Engineer: Let's begin with the surface of ParA, the bacterial chromosome partitioning protein, that this 92-residue minibinder covers. It combines two helices, the edges of several strands and the loops between them. These are the sequences the work starts from.
Target, ParA: MPTISLASSKGGAGKSTTAVVLATELAARGATVTLIDADPNQPVVRWSRKAGKPEGVTVIGDVTEETVSEVIDEAAGQTQFVIVDLEGTASVMVAYAMSRSDLVIIPMQGSELDGVEAAKVIGFIRRQEKAYKLSIPYAVLFTKTPFHNG
Starting binder: MDEKEFEKAYEKFQKRAKKVFKKIKKSGNISEEQIEELINEAIDRPRKFFKEYFGDGEDAEDFQAEALNEFLDDLMKNPSPFINRLFLAVFL

Predicted complex (target, then binder):
Amino acid sequence: MPTISLASSKGGAGKSTTAVVLATELAARGATVTLIDADPNQPVVRWSRKAGKPEGVTVIGDVTEETVSEVIDEAAGQTQFVIVDLEGTASVMVAYAMSRSDLVIIPMQGSELDGVEAAKVIGFIRRQEKAYKLSIPYAVLFTKTPFHNG
Amino acid sequence: MDEKEFEKAYEKFQKRAKKVFKKIKKSGNISEEQIEELINEAIDRPRKFFKEYFGDGEDAEDFQAEALNEFLDDLMKNPSPFINRLFLAVFL
Repeated sequence: MPTISLASSKGGAGKSTTAVVLATELAARGATVTLIDADPNQPVVRWSRKAGKPEGVTVIGDVTEETVSEVIDEAAGQTQFVIVDLEGTASVMVAYAMSRSDLVIIPMQGSELDGVEAAKVIGFIRRQEKAYKLSIPYAVLFTKTPFHNG
Repeated sequence: MDEKEFEKAYEKFQKRAKKVFKKIKKSGNISEEQIEELINEAIDRPRKFFKEYFGDGEDAEDFQAEALNEFLDDLMKNPSPFINRLFLAVFL
């Protein structure tokens, strides 16, 4: 069961929105999805309480660096997809989640600053791969947003 | 631009992006600054193209939804081809 992490070097609206969109679109196609909110501000948990998540999406919050690996592994045994919403590149939690991921998606919204942020995430991934001799697959996902809010 | 022209441009951009990110993954001692330069070179033309193509709201939303659907379809069917690859897709 694939585990997909959404990563950026800084917090931003595009990352959590991307995580929610992926989860809801997979569920609309008949998949079961666990969406793990590993962002300290818990934007996905807040979304799930306000918007009413679709059937097939399970949201898990209150994840810590001590629990994140077990939460991911358990979810991967229960749903077809696991999506992890990460923030930052300097925490042990981010490193643990990435090591459990089949794919790390790095959203870019087309600003010049997004290139800087994506490079920071890729640099972090490469350091983890080198330090621990593991492969962390990643993809950059270029979003040409119309911002829904302006 | 029609859908066929968009599909050809999108495939060309995906092929270009894949080459750049393969180079990044295979480079031994590449700095974050060098990675940034390569990323910006890989996406500069696609960024300009997508801005021109998806600049207006309704038409942009339709094509963004189509690109997302293709990405999700591929992911549902065969996630392995996307491992170690760059996607160039348009989101909402």
What does that surface offer?

Analyst: Mostly grease, with charge around it. On the target, V21, L22 and L26 line one helix, A118, A119 and I122 line another, and strand residues such as I4, F81, I105, V140 and F142 add more hydrophobic area. R29, R126, R127 and K144 bring positive charge, while E25, E112 and E129 bring negative charge. Both the structures and the rankings here come from computation on the modelled interface; no experiment stands behind them. The starting binder has no reliably predicted placement on ParA, so its own contacts can't be read.

Engineer: The first step is a single edit, L72V, in the binder's helix 3. What does it do?

Analyst: With the start's placement unsettled, L72's contacts are unknown. The edit is predicted to improve binding, and V72 joins the incumbent. The model now places the binder with confidence, and V72 sits against the target's E25, L26 and R29. Perhaps the smaller side chain fits this spot more easily, but without a view of L72 that is a guess.

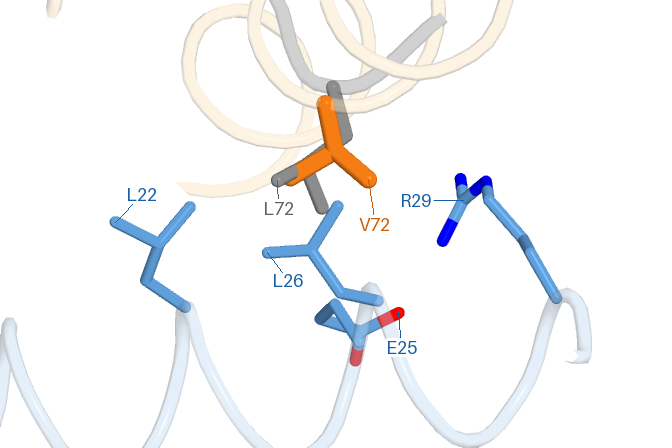
Close-up of L72V, with the old side chain in gray, the new one in orange and the target's L22, E25, L26 and R29 in blue. In every panel, a dashed line is a polar contact in that particular model; the text follows the consensus of the predictions, so the two can differ.

Engineer: Next is L92Q, at the very end of the binder chain. What is L92 doing beforehand?

Analyst: Only grazing the target's K144 and F147. Even so, the variant ranks worse, and L92 stays. Its placement is no longer reliable, so Q92 has no contacts to report. The likely cost is swapping a hydrophobic side chain for a polar one beside F147.

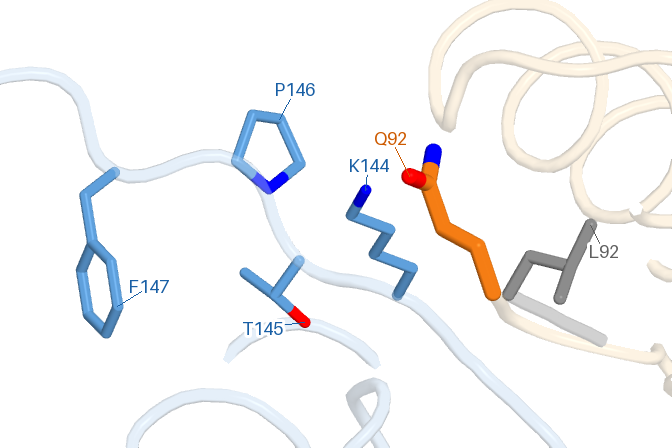
Close-up of L92Q with the target's K144, T145, P146 and F147.

Engineer: Three edits now come together: F21Q in helix 1, K51E in helix 2 and F71P in helix 3.

Analyst: In the incumbent, F21 rests on the target's I122 and V140, and F71 on L22, L103 and I105. K51 has no lasting contact with ParA. With all three changed, predicted binding is reduced, and the incumbent stands. The new side chains can't be placed dependably. The set removes two aromatic side chains from hydrophobic ground, which probably hurts, though the step can't divide the blame.

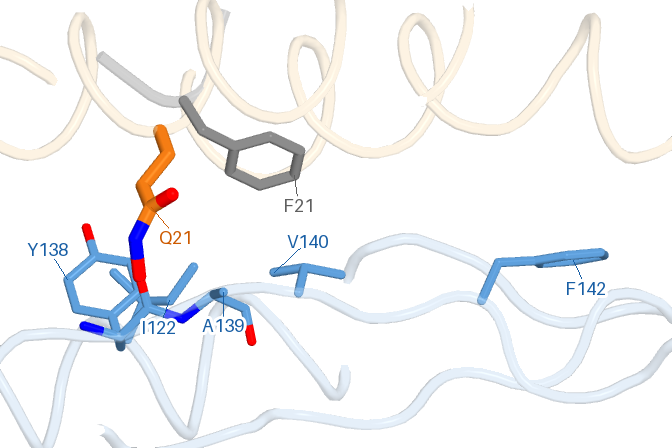
Close-up of F21Q with the target's I122, Y138, A139, V140 and F142.

Engineer: What about E61V + Q64N, both in helix 3?

Analyst: Both old residues work around one target lysine. E61 forms a salt bridge with K144 and lies against it. Q64 touches T143 and K144, and its side chain hydrogen-bonds to K144's backbone. The pair is less likely to bind, by the model, so E61 and Q64 remain. No trustworthy pose shows what V61 and N64 do. Valine has no charge to offer K144, which may account for part of the loss, but the edits are not tested apart.

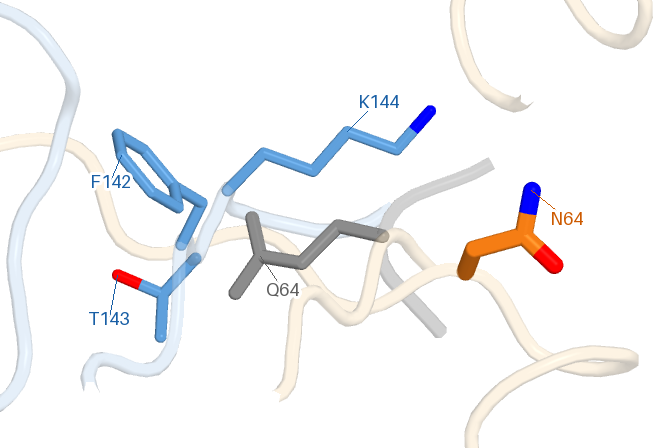
Close-up of Q64N with the target's F142, T143 and K144.

Engineer: Then K25Y + G28S + I39V, spread over helix 1, the loop after it and helix 2.

Analyst: K25 makes a salt bridge with the target's E129. G28 hydrogen-bonds to R126 through its own backbone. I39 nestles among M108, A118, A119 and I122. The triple edit is predicted to bind far more weakly, and none of it is kept. The variant's contacts can't be read. Tyrosine cannot replace lysine's positive charge opposite E129, a plausible contributor among three candidates.

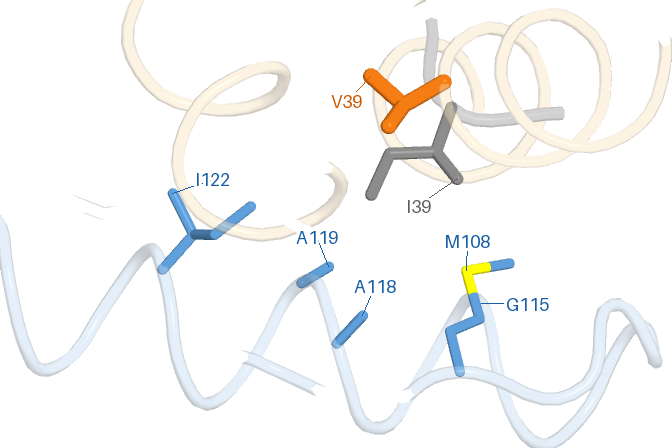
Close-up of I39V, the variant laid onto the earlier design's pose, with the target's M108, G115, A118, A119 and I122.

Engineer: The next set is E32F + E36S in helix 2, plus L92N at the chain end.

Analyst: E32 pairs with the target's R127 and also lies against K120. E36 touches V116 but sits near E112, which carries the same negative charge. L92 again has only light contact with K144 and F147. Here too the drop in predicted binding is large, and the incumbent is unchanged. The pose is lost along with any view of the new contacts. Losing the charge pairing between E32 and R127 is one likely cost, though the edits can't be separated.

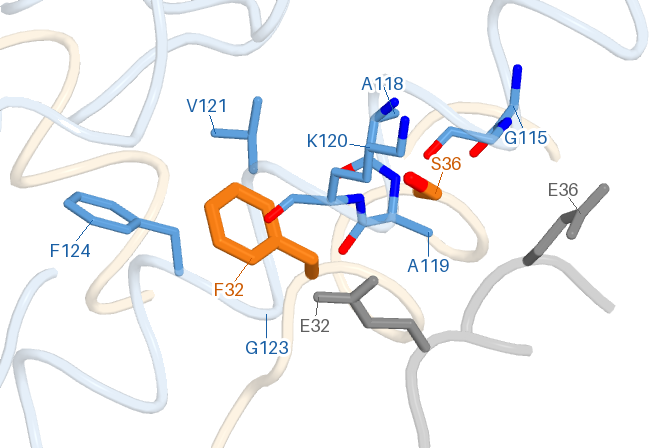
Close-up of E36S and E32F, the variant laid onto the earlier design's pose, with the target's G115, V116, A118, A119, K120, V121, G123 and F124.

Engineer: Back to position 28, this time alone: G28P.

Analyst: The glycine it replaces uses its backbone to hydrogen-bond to the target's R126. With proline there, the design ranks better, and P28 is carried forward. The backbone bond to R126 survives and one to K130 appears, while E32 no longer rests on K120. Proline is stiffer than glycine, so it may hold this loop in a useful shape.

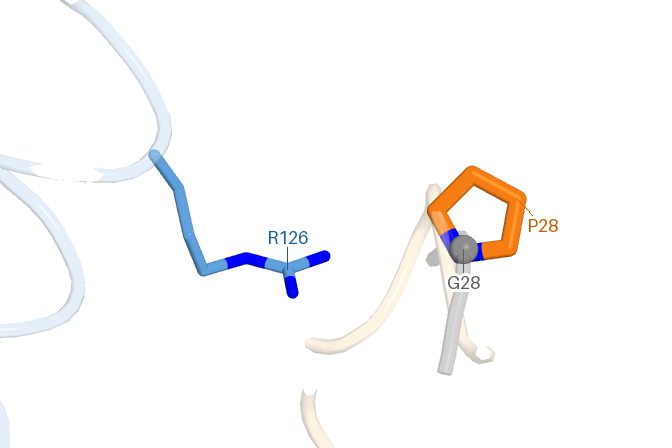
Close-up of G28P with the target's R126.

Engineer: F91K is another single edit, in the C-terminal loop. Is F91 doing much?

Analyst: Very little: it just brushes the target's F142. Yet the lysine version is predicted to bind more weakly, and F91 stays. K91 finds no lasting contact with ParA. A charged side chain is a poor substitute for an aromatic one near F142, which probably explains the result, although the contact it replaces is slight.

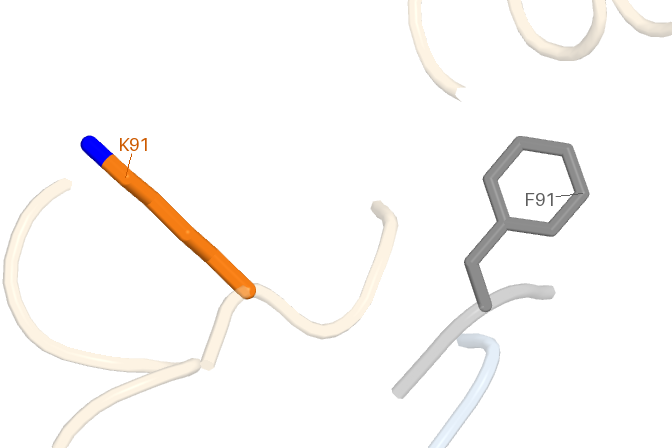
Close-up of F91K, the old binder laid onto the new pose, with no target residue close enough to be drawn.

Engineer: Now M76D in helix 3, together with L88M in the C-terminal loop.

Analyst: M76 is well buried in contacts, lying against the target's L26, R29, A31 and F81. L88 only skims V140. The combination ranks far worse, and both old residues remain. The model offers no dependable placement for D76 or M88. Putting a negative charge where methionine meets L26 and F81 is the likelier problem, even with R29 nearby, but L88M is not ruled out.

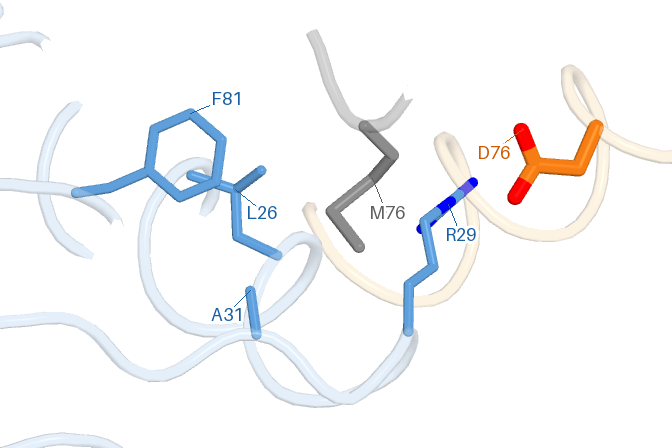
Close-up of M76D, the variant laid onto the earlier design's pose, with the target's L26, R29, A31 and F81.

Engineer: Three more together: F21Y in helix 1, N78K in a loop and V90F near the chain end.

Analyst: F21 now lies on the target's Y138 and V140. N78 has no lasting contact, and V90 pairs backbone to backbone with V140. This set is more likely to bind, by the model, and all three edits enter the incumbent. Y21 keeps its place on Y138, F90 reaches L141, and K78 still touches nothing. Elsewhere, F13 settles on F142, and K25 gains contact with Y138 and a side-chain hydrogen bond to I136's backbone; P79 gives up F81. The larger aromatic at position 90 may help by covering L141, but the gain belongs to the set.

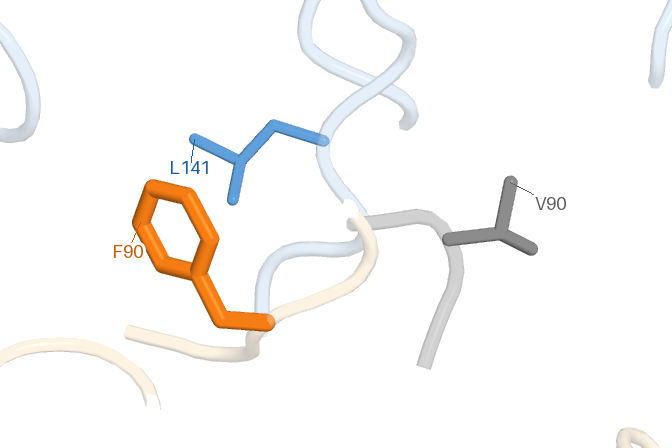
Close-up of V90F, the old binder laid onto the new pose, with the target's L141.

Engineer: R47K + Q64R next. Position 64 has been edited before.

Analyst: Yes, in the losing pair with E61V. In the present incumbent, R47 of helix 2 packs against the target's L113, and Q64 of helix 3 against K144. Together the new edits improve predicted binding, so K47 and R64 are kept. Their direct contacts don't explain why: K47 loses L113, and R64 sits near the like-charged K144. The gains are nearby, where F54 reaches G110 and K144 and D56 forms a salt bridge with K144. That new charge pairing may offset the repulsion.

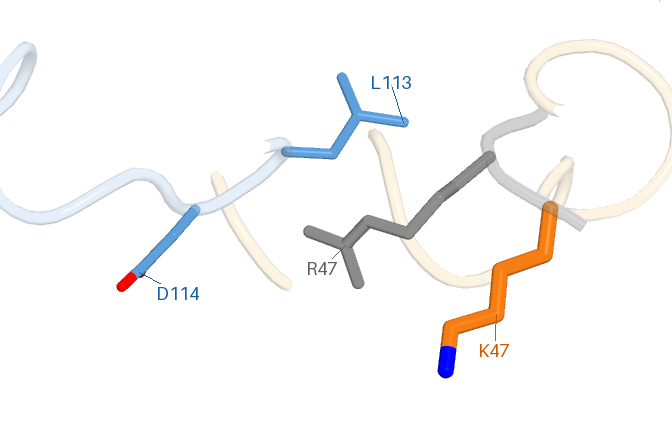
Close-up of R47K with the target's L113 and D114.

Engineer: So F54 now has a role. The next step changes it: E36W + F54L.

Analyst: F54, in the loop after helix 2, spreads over the target's G110, L113, F142, T143 and K144. E36 touches V116 with the like-charged D114 close by. The double edit ranks worse, and E36 and F54 stay. W36 does pack on G115 and V116, and L92 gains a backbone pairing with K144, but L54 holds on to nothing. Leucine is smaller than phenylalanine and lacks its ring, so the lost coverage at 54 probably outweighs those gains.

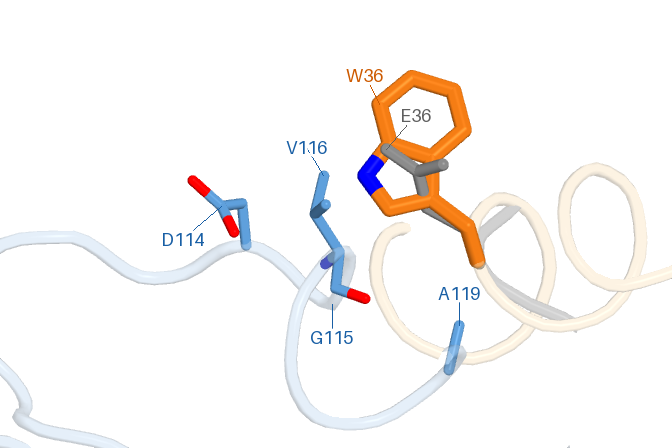
Close-up of E36W with the target's D114, G115, V116 and A119.

Engineer: What happens with F13Y + I35V + L75Y, one edit in each of helices 1, 2 and 3?

Analyst: All three old residues sit on hydrophobic ground: F13 on the target's F142, I35 on A119 and I122, and L75 on I4, L26 and F81. The triple edit is predicted to impair binding badly, and the incumbent holds. No reliable pose remains to show the replacements. Tyrosine is bulkier and more polar than leucine, so Y75 may suit its greasy pocket poorly, but the other two edits could share the blame.

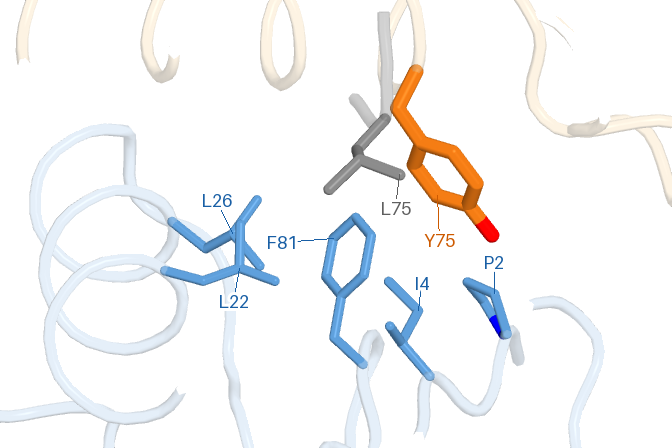
Close-up of L75Y with the target's P2, I4, L22, L26 and F81.

Engineer: Position 72 returns as V72R, along with I30Y in the loop before helix 2.

Analyst: V72 still rests on the target's E25, L26 and R29, while I30 only skims R126. Predicted binding is much reduced, and V72 and I30 stay. The new contacts can't be read. Arginine brings bulk and positive charge close to R29, a likely handicap despite E25 being there too, though I30Y is changed at the same time.

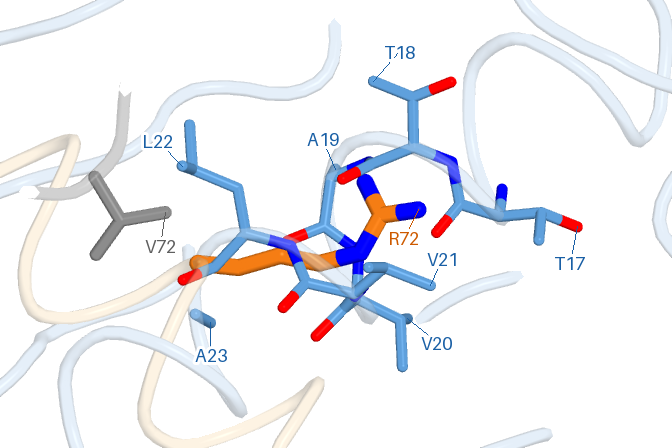
Close-up of V72R, the variant laid onto the earlier design's pose, with the target's T17, T18, A19, V20, V21, L22 and A23.

Engineer: And P46T + G55P + L68F?

Analyst: P46, in helix 2, has no lasting contact. G55, in the following loop, lightly touches the target's K144, and L68, in helix 3, lies against E25. The trio is predicted to bind more tightly and becomes the incumbent. T46 now meets F142 and P146, F68 covers V21 and L22 as well as E25, and P55 touches nothing steadily. Around them, I39 gains I122 but loses A118, I43 reaches G110, and K47's side chain hydrogen-bonds to G110's backbone. F13 lets go of F142, and E36 is no longer close to D114. The larger ring at 68 plausibly helps by covering more of the hydrophobic helix, but the three edits share the credit.

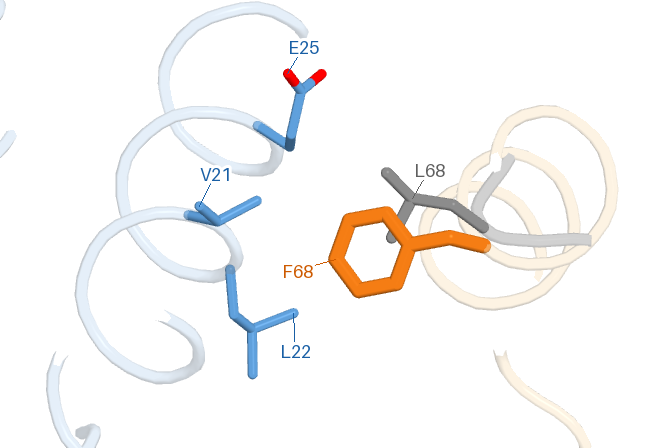
Close-up of L68F with the target's V21, L22 and E25.

Engineer: Where does that leave the design?

Analyst: This incumbent is the best of the whole run. It ranks far better than the start, with a confidently predicted interface, though whether it binds in reality is unknown.
Final binder: MDEKEFEKAYEKFQKRAKKVYKKIKKSPNISEEQIEELINEAIDRTKKFFKEYFPDGEDAEDFRAEAFNEFVDDLMKKPSPFINRLFLAFFL

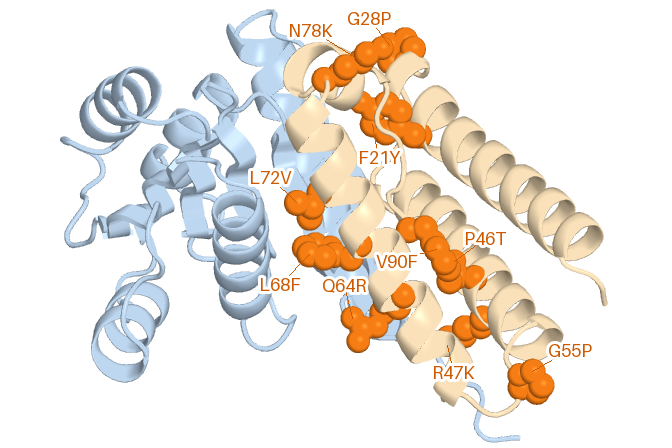
The whole final complex, with the target in pale blue, the binder in pale orange and the side chains that differ from the start as orange spheres.

Engineer: What does this target want from a binder?

Analyst: The predictions favor a hydrophobic helix 3 above all. F68, F71, V72, L75 and M76 cover the target's V21, L22, L26, I4, F81 and I105. Position 72 wants something compact: valine wins there alone, while arginine appears only in a losing pair. Aspartate at 76, tyrosine at 75 and proline at 71 also belong to losing groups, so they are warnings rather than proven faults. At the helix's edge, D73 pairs with the target's R29.

Helix 2 needs aliphatic side chains at I35, I39 and I43, facing A119, I122 and M108. Even trimming I35 or I39 to valine occurs only in sets that fall badly, though never alone. Charge belongs around this core, matched to its partner: binder K25 with target E129, and binder E32 with target R127. Near K144 the picture is less clear, since R64 is accepted alongside R47K despite its like charge.

The chain end should stay hydrophobic. F91K and L92Q each lose as single edits, so polar or charged replacements there look unwise, while F90 arrives in a winning set. Position 21 seems to prefer an aromatic, with tyrosine in a winning set and glutamine in a losing one. Finally, proline at 28 is favored on its own, keeping the backbone bond to R126.